# Minibinder substitutions against a fibronectin type III-like domain

A tryptophan on one of the target's strands is the landmark of this site, which also takes in a tyrosine, an arginine and several acidic side chains. The target was a fibronectin type III-like domain-containing protein from a Bacteroidota bacterium, and the binder was a 94-residue minibinder. All structures and effects on binding described here were computed, and none was tested by experiment.

Target sequence: MFGKEVLKAEIEVSNSGSRTGEEVVQLYIGFKNSRVDRPVKLLRGFQKVELHPGEKAQVKFEIPVEELAWYNPEAAQWEIEEMKYELYLGSSSAEADLSSSTFNYTNSVALPGNQE

Starting binder: GGGYYPPLGGGPFPYLDPKEFAKYFVEYFEKNLDKAVKNNKLYSYLVDDVRFLIYILGEEKLLEEFMKEAPKAKTIKERKKFLEKFLKKIKKLQ

Predicted starting complex, target first:
Amino acid sequence: MFGKEVLKAEIEVSNSGSRTGEEVVQLYIGFKNSRVDRPVKLLRGFQKVELHPGEKAQVKFEIPVEELAWYNPEAAQWEIEEMKYELYLGSSSAEADLSSSTFNYTNSVALPGNQE
Amino acid sequence: GGGYYPPLGGGPFPYLDPKEFAKYFVEYFEKNLDKAVKNNKLYSYLVDDVRFLIYILGEEKLLEEFMKEAPKAKTIKERKKFLEKFLKKIKKLQ
């Protein structure tokens, strides 16, 4: 349907407690370097995991690069900024609950509905 | 910019799966639709949020249709009609 390029990310989660627990691991993309007025960060993935005491799991995300897009209402088209993005993984949107890194995206991607 | 963050940008994540997430989102979209179609910044945010919702629901054909139709909705009336059409389709998936 869309192109095949994906952003890949993973994080290990563990239960060091004495009870089985559930956690929703969240992935956010950040737009600190955006030239337009975009939100600071946006949720772009989530997965629920259940871990018994002592268990560990790798939680993996594959996010299509089209999820970097924003809708430009003035140009009436979808756009992907070529810039450095932030990637956040963790248990909430609060910075204390997130691990962070950065990545650059500089490729051109054909987006549905755009003119040539 | 500090702008528009709920439900996608903030707080503890209260939902366990895509369908529960979608129920919250549909209510949010319906409440904000009339305001968003009149303001380019809010419209961009809302359109982007609806796109993500369709993606997380796994509706690949609906997602492509949504993205292809968005550029065709330019006036306030067209924007409202466009968003109402897709919110109706999303509600039928529940």
């Amino acid at each position: 349907m869309f192109g095949k390029e994906v952003l890949k990310a993973e994080i290990e989660v563990s239960n060091s407690g004495s009870r089985t627990g559930e956690e929703v691991v969240q992935l956010y993309i950040g737009f600190k370097n955006s030239r337009v007025d975009r939100p600071v960060k946006l949720l772009r993935g989530f997965q629920k995991v259940e871990l018994h005491p002592g268990e560990k799991a790798q939680v993996k995300f594959e996010i299509p690069v089209e999820e970097l897009a924003w809708y430009n209402p003035e140009a009436a088209q979808w756009e992907i900024e070529e810039m450095k993005y932030e990637l956040y993984l963790g248990s909430s949107s609060a910075e204390a609950d997130l691990s962070s890194s950065t990545f650059n995206y500089t490729n051109s991607v054909a987006l549905p509905g755009n003119q040539e | 910019g500090g702008g528009y963050y709920p439900p996608l940008g903030g707080g503890p994540f209260p939902y366990l799966d895509p369908k529960e997430f979608a129920k919250y989102f549909v209510e949010y979209f319906e409440k904000n639709l009339d305001k968003a179609v009149k303001n380019n910044k809010l419209y961009s945010y809302l359109v982007d949020d609806v796109r993500f919702l369709i993606y997380i629901l796994g509706e690949e054909k609906l997602l492509e249709e949504f993205m292809k139709e968005a550029p065709k909705a330019k006036t306030i009336k067209e924007r409202k009609k466009f968003l109402e059409k897709f919110l109706k389709k999303i509600k039928k998936l529940q």

In the starting model, the binder's second helix ran past target Asp37, Arg44, Glu67 and Tyr71, its third helix lay against target Trp78, and its N-terminal loop reached target Leu43 and Phe46. Each variant was built on the working design, the best up to that point, and compared with it. Substituted residues always belong to the binder.

## The N-terminal loop and helix 2

The variant combining Leu16 to Phe with Tyr55 to Asn was predicted to perform on par with the working design and was not kept. In the loop, Phe16 retained leucine's contact with target Lys48 and added target Val24. In helix 2, Tyr55 had rested against target Pro64 and Glu67, which the shorter asparagine hardly reached. Either the tyrosine contributed little or the two changes offset each other.

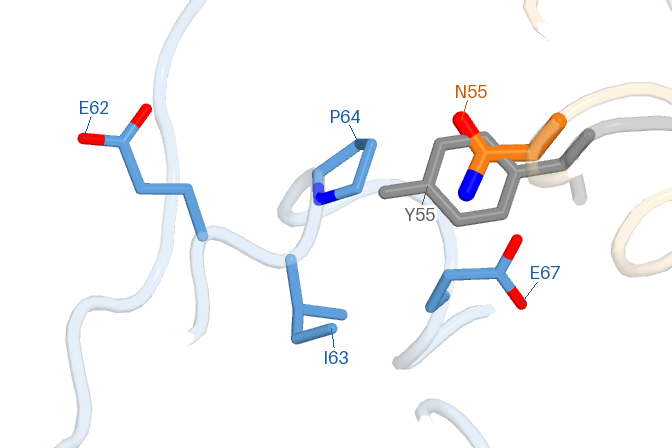
Tyr55 to Asn near target Pro64 and Glu67, with the old side chain in gray, the new one in orange and target residues in blue. Throughout, dashed lines are the polar contacts of just the one model drawn; a bond that most other predictions lack is treated as absent in the text.

Carrying Phe13 to Met, Lys41 to Phe, Val47 to Ala and Pro71 to Ile, the modeled complex appeared far less stable. Loop residue Met13 held target Leu43 and Phe46 but lost Val24 and Gln26. In helix 2, Phe41 gave up the salt bridge to target Asp37, and Ala47 only grazed target Tyr71 and Trp78. In helix 3, Ile71 kept target Tyr71 but lost Ala76 and Gly113. The cost could not be assigned to any one loss.

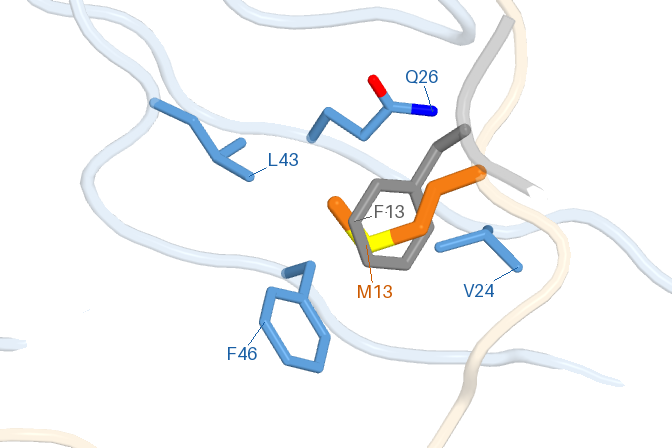
Phe13 to Met beside target Val24, Gln26, Leu43 and Phe46.

Predicted affinity went up with Pro14 to Ile and Tyr55 to Arg, and this variant became the working design. Loop position 14 had no lasting target contact in either form. Arg55 preserved the packing against target Pro64 and Glu67, while adding a salt bridge to Glu67 and a hydrogen bond to the backbone of target Arg44. A long side chain with a cationic tip suits such surroundings, making arginine the likelier contributor, although it was not isolated. Binder Asp49 also replaced Asp48 as the partner of target Arg44, but that had happened in the Asn55 variant without benefit.

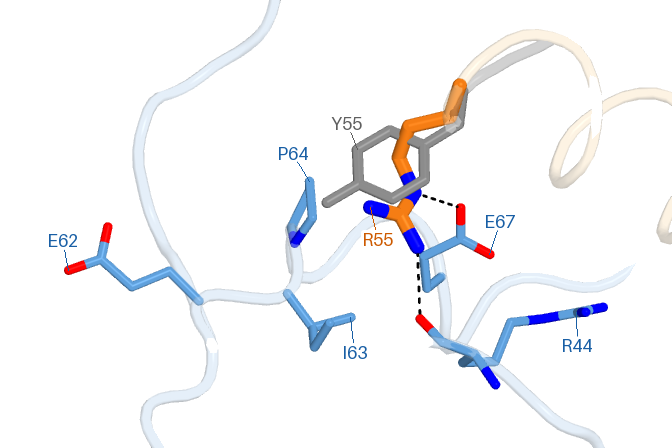
Tyr55 to Arg among target Arg44, Pro64 and Glu67.

Given Asp49 to Tyr, Arg51 to Leu, Phe52 to Glu and Phe66 to Leu, the binder was expected to bind far worse. Tyr49 lost the salt bridge to target Arg44. Leu51 still met target Trp78, as did Leu66 in helix 3, but lacked arginine's bonds to target Glu67 and the Ala69 backbone. Glu52 paired with target Arg44 in place of aromatic packing across Leu43, Arg44 and Phe46. The binder shifted, and the new charge pair apparently could not compensate for the disruption along helix 2.

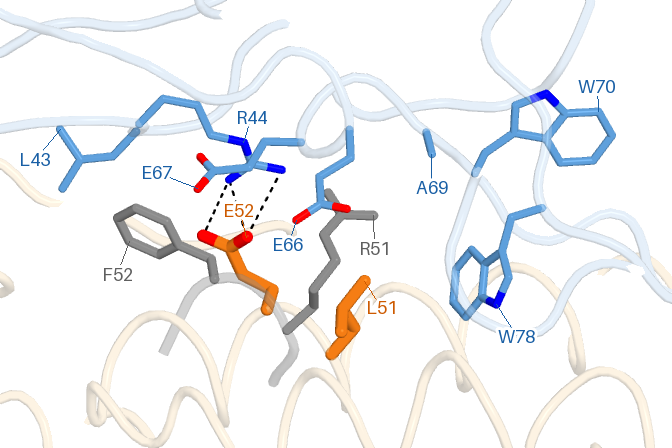
Arg51 to Leu and Phe52 to Glu near target Leu43, Arg44, Glu67 and Trp78.

The variant with Pro7 to Gln, Phe52 to His, Ala70 to Val and Arg79 to Tyr performed worse in the prediction. His52 stayed against target Arg44 and hydrogen-bonded to Glu67, but left the hydrophobic Leu43 and Phe46. Val70, in helix 3, kept alanine's packing on target Tyr71 and Trp78 without the backbone hydrogen bond to Tyr71. Either loss could have mattered. Gln7 in the loop and Tyr79 in helix 4 only brushed the target.

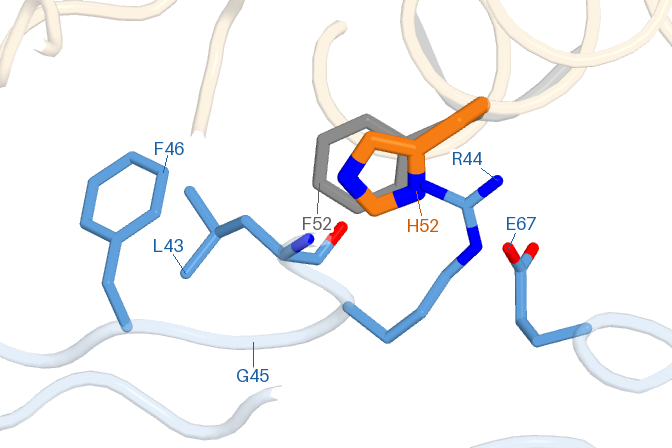
Phe52 to His near target Leu43, Arg44, Phe46 and Glu67.

With Lys41 to Ile and Ile56 to Asn, both in helix 2, the computed complex appeared about as stable as the working design, which was retained. Ile41 still touched target Asp37 but could not form a salt bridge, and Asn56 took over isoleucine's contact with target Phe46. This suggested that neither the charge at 41 nor a hydrophobic residue at 56 was essential.

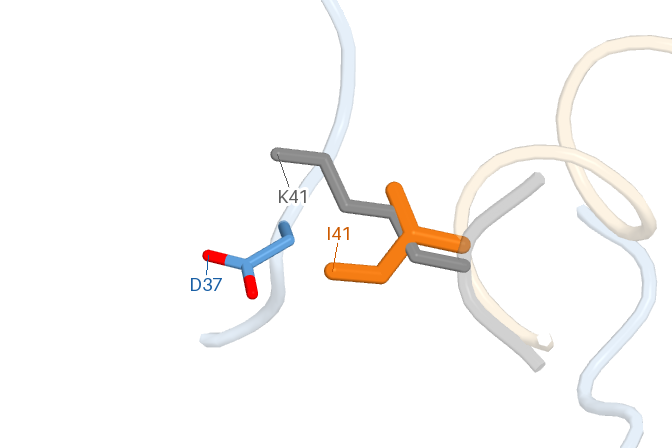
Lys41 to Ile next to target Asp37.

## Helices 2 and 3 and the target's aromatic residues

Predicted affinity fell steeply with Val47 to Gly, Phe52 to Glu, Lys68 to Leu and Arg79 to Val. No reliable bound arrangement emerged, so new contacts could not be read. Previously, Val47 had lain against target Tyr71 and Trp78, Phe52 against target Leu43, Arg44 and Phe46, and Lys68 of helix 3 against target Pro112 and Gly113, while Arg79 was peripheral. Removing both hydrophobic side chains from helix 2 was a plausible cause, and glycine also tends to weaken helices.

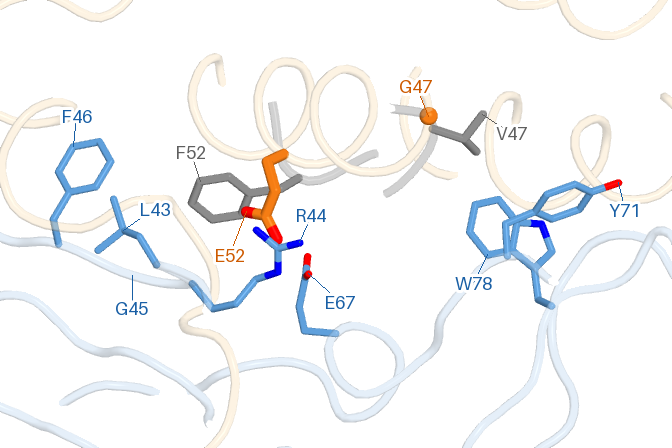
Phe52 to Glu and Val47 to Gly, laid onto the earlier design's pose, with target Arg44, Phe46, Tyr71 and Trp78.

With Phe52 to Leu and Pro71 to Met, the binder was likely to bind far worse. Leu52 reached only target Arg44, losing Leu43 and Phe46. Met71 traded target Tyr71 and Gly113 for Met1, Ala76, Gln77 and Trp78. Binder Asp48 and Asp49 also lost their holds on target Trp70, Tyr71 and Arg44. Hydrophobic character alone seemed insufficient, though either substitution could have been responsible.

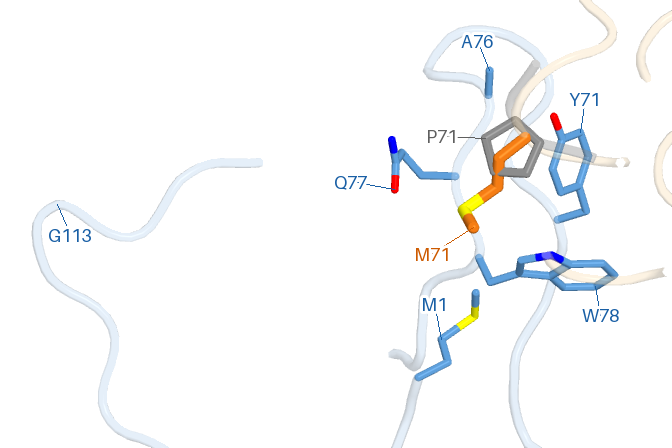
Pro71 to Met among target Met1, Tyr71, Ala76, Gln77 and Trp78.

The variant with Lys74 to Met and Arg79 to Leu was predicted to perform level with the working design and was set aside. Lys74, in the loop after helix 3, had touched target Ala76, and Arg79 had skimmed target Pro73. Neither replacement held a contact, so this edge probably contributed little.

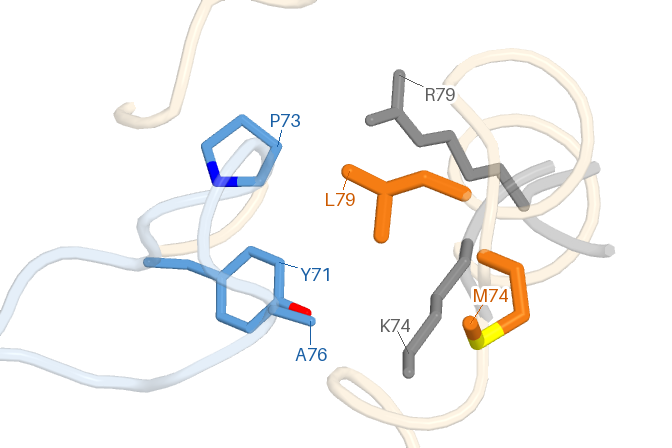
Lys74 to Met and Arg79 to Leu near target Pro73 and Ala76.

Carrying Tyr4 to Glu, Leu16 to Ser, Lys41 to Arg and Met67 to Lys, the modeled complex appeared more stable, and all four substitutions entered the working design. Loop position 4 stayed clear of the target, Ser16 exchanged target Val24 and Phe46 for Lys48, and Arg41 maintained the salt bridge to target Asp37. In helix 3, Lys67 gave up methionine's contacts with target Phe2 and Pro112, kept the packing and backbone hydrogen bond to Trp78, and gained a salt bridge to Glu66. Lysine can lay its hydrocarbon stem on a ring while its amine reaches an acid, a plausible but unisolated source of the gain.

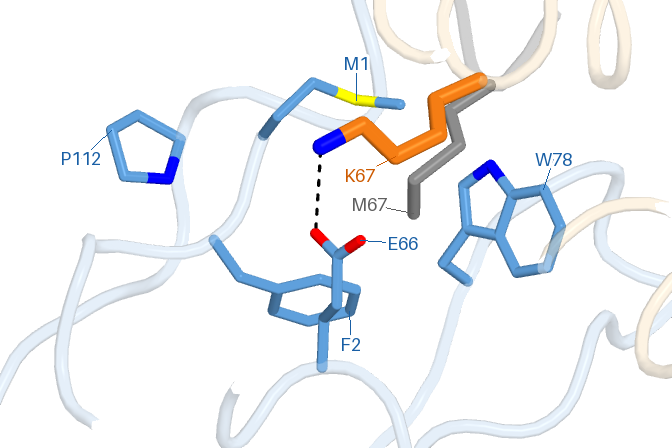
Met67 to Lys with target Phe2, Glu66, Trp78 and Pro112.

## Around target Arg44 and Glu67

Predicted affinity dropped sharply with Asp48 to Leu and Arg55 to Met. Asp48 had touched target Trp70 and hydrogen-bonded to the Tyr71 backbone, whereas leucine made only glancing contacts. Met55 stayed against target Glu67 but lost Pro64, the salt bridge and the hydrogen bond to the Arg44 backbone. Nonpolar side chains could not supply these polar links, which probably explained the decline.

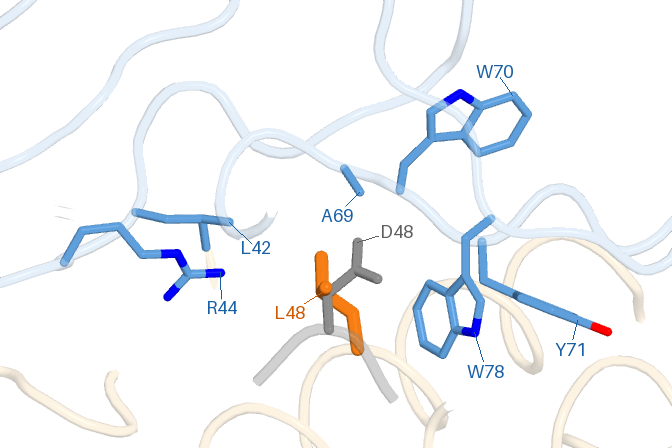
Asp48 to Leu near target Arg44, Trp70 and Tyr71.

Given Pro7 to Lys, Phe21 to Glu, Phe52 to Trp and Ala70 to Val, the binder was expected to bind worse. Position 7 remained away from the target, and Val70 this time kept alanine's contacts. Trp52 covered target Leu43, Arg44 and Phe46, where phenylalanine had most recently met Arg44, Phe46 and Glu67. In helix 1, Glu21 abandoned the packing on target Leu43 and Phe46. Losing that hydrophobic cover may have mattered, so tryptophan could not be judged alone.

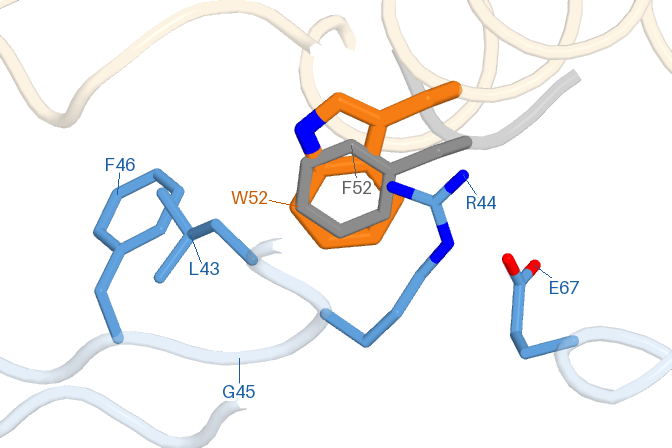
Phe52 to Trp beside target Leu43, Arg44, Phe46 and Glu67.

The variant with Phe13 to Thr, Asp49 to Glu, Ile56 to Glu and Leu63 to Gln was computed to perform about as well as the working design and was not adopted. Phe13 had by then lost its regular contacts, and Thr13 made a backbone hydrogen bond to target Gln26. Glu49 preserved the salt bridge to target Arg44, Glu56 loosened the contact with target Phe46, and helix 3 position 63 remained marginal beside target Glu66. The loop lost backbone bonds to target Leu43 and Ser93 while binder Tyr5 gained contacts, suggesting that it could rearrange at little cost.

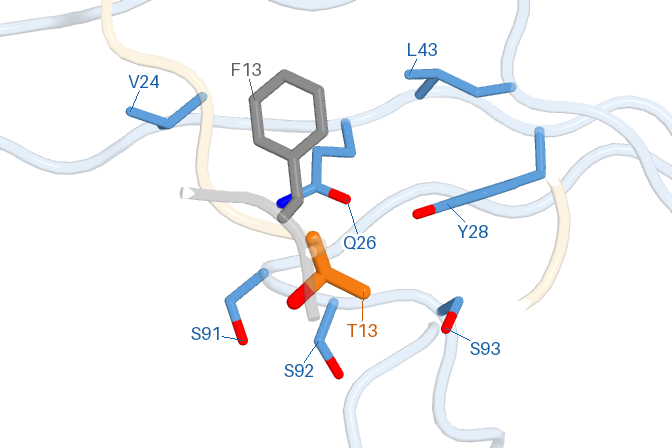
Phe13 to Thr near target Val24, Gln26, Leu43 and Ser93.

With Phe52 to Leu and Arg55 to Glu, the modeled complex appeared much less stable. Leu52 lost the ring's packing and only grazed target Leu43 and Arg44. Glu55 put a negative charge beside target Glu67, where arginine had formed a salt bridge, and the binder moved. Repulsion and poorer packing may both have contributed.

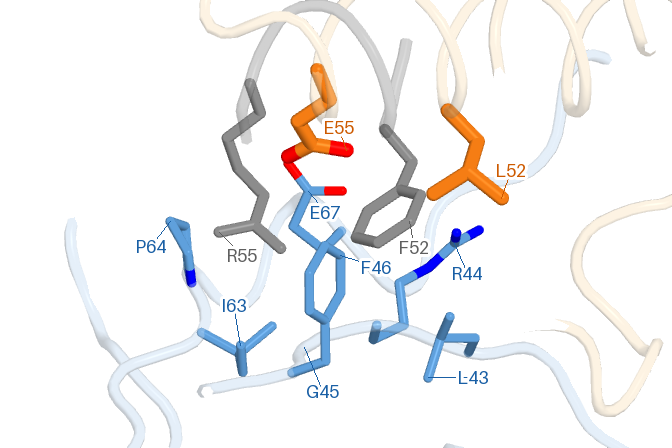
Arg55 to Glu and Phe52 to Leu near target Arg44, Phe46, Pro64 and Glu67.

## From target Asp37 to Trp78

Predicted affinity stayed about the same with Glu30 to Leu and Arg41 to Lys, so the working design stood. Position 30, in helix 1, did not engage the target in either form. Lys41 reproduced arginine's packing and salt bridge with target Asp37, suggesting that Arg41 had not driven the earlier gain.

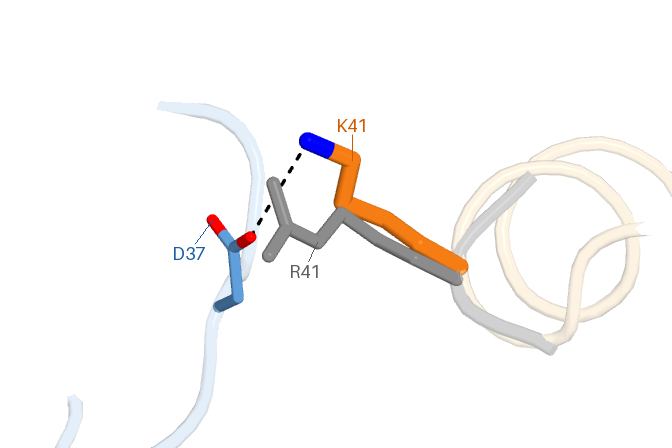
Arg41 to Lys next to target Asp37.

Given Phe13 to Gly, Pro18 to Val, Val47 to Arg and Arg51 to Met, the binder was expected to bind far worse. Its placement was too uncertain to assign contacts. Phe13 and Pro18, the latter in helix 1, had made little or no contact. Val47, however, had fitted against target Tyr71 and Trp78, where arginine may have been too large. Methionine could not reproduce the salt bridge from Arg51 to target Glu67 or its hydrogen bonds to the Glu66 and Ala69 backbones.

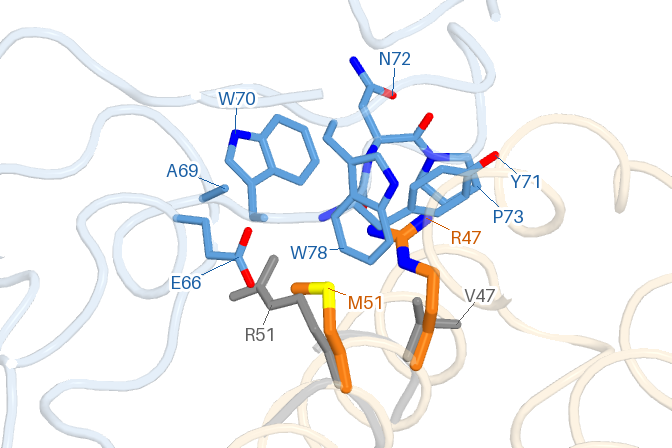
Arg51 to Met and Val47 to Arg, laid onto the earlier design's pose, with target Glu66, Ala69, Tyr71 and Trp78.

The variant with Arg41 to Lys and Pro71 to Thr was predicted to perform on par with the working design and was not kept. Lys41 again paired with target Asp37. Thr71 left target Tyr71, touched Ala76, and hydrogen-bonded to Gln115 and the Gly113 backbone. A small polar residue seemed tolerated here, though its new bonds brought no evident gain.

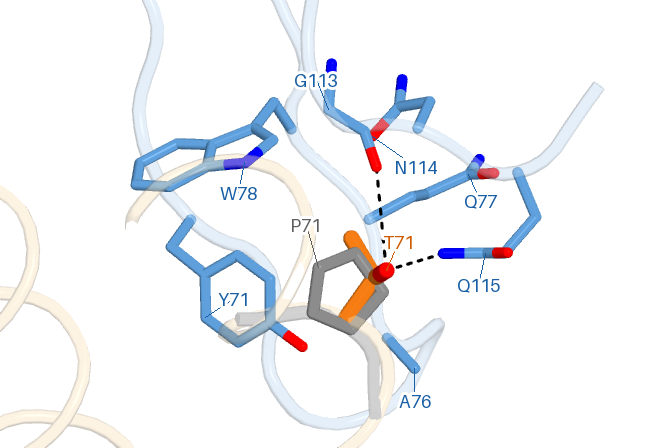
Pro71 to Thr near target Tyr71, Ala76, Gly113 and Gln115.

## What the predictions favor at this site

The best design overall carried Tyr4 to Glu, Pro14 to Ile, Leu16 to Ser, Lys41 to Arg, Tyr55 to Arg and Met67 to Lys. It was predicted to bind better than the starting design, with a confidently modeled interface.

Final binder: GGGEYPPLGGGPFIYSDPKEFAKYFVEYFEKNLDKAVKNNRLYSYLVDDVRFLIRILGEEKLLEEFKKEAPKAKTIKERKKFLEKFLKKIKKLQ

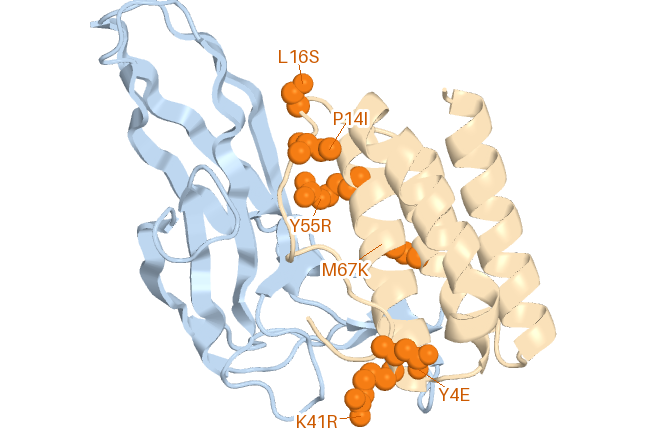
The whole final complex, with the target in pale blue, the binder in pale orange and side chains that differ from the start as orange spheres.

The predictions favored a binder anchored by helices 2 and 3, with compact Val47 and Ala70 against target Tyr71 and Trp78, and Phe52 and Phe21 covering the patch around target Phe46. Around that packing, they favored long cationic side chains, Arg51, Arg55 and Lys67, facing target Glu66 and Glu67. Asp48 supplied a hydrogen bond to the target Tyr71 backbone, and either acid at binder position 49 paired with target Arg44. Binder positions 13, 16, 30, 41, 56, 63, 74 and 79 were more permissive.

The changes to avoid were shrinking or enlarging Val47, replacing Phe52, stripping the polar groups from positions 48 and 51, placing an acid at 55, and putting larger hydrophobic residues at 70 or 71. Each came with weaker predicted binding, but always alongside other substitutions, so their individual costs remained inferences.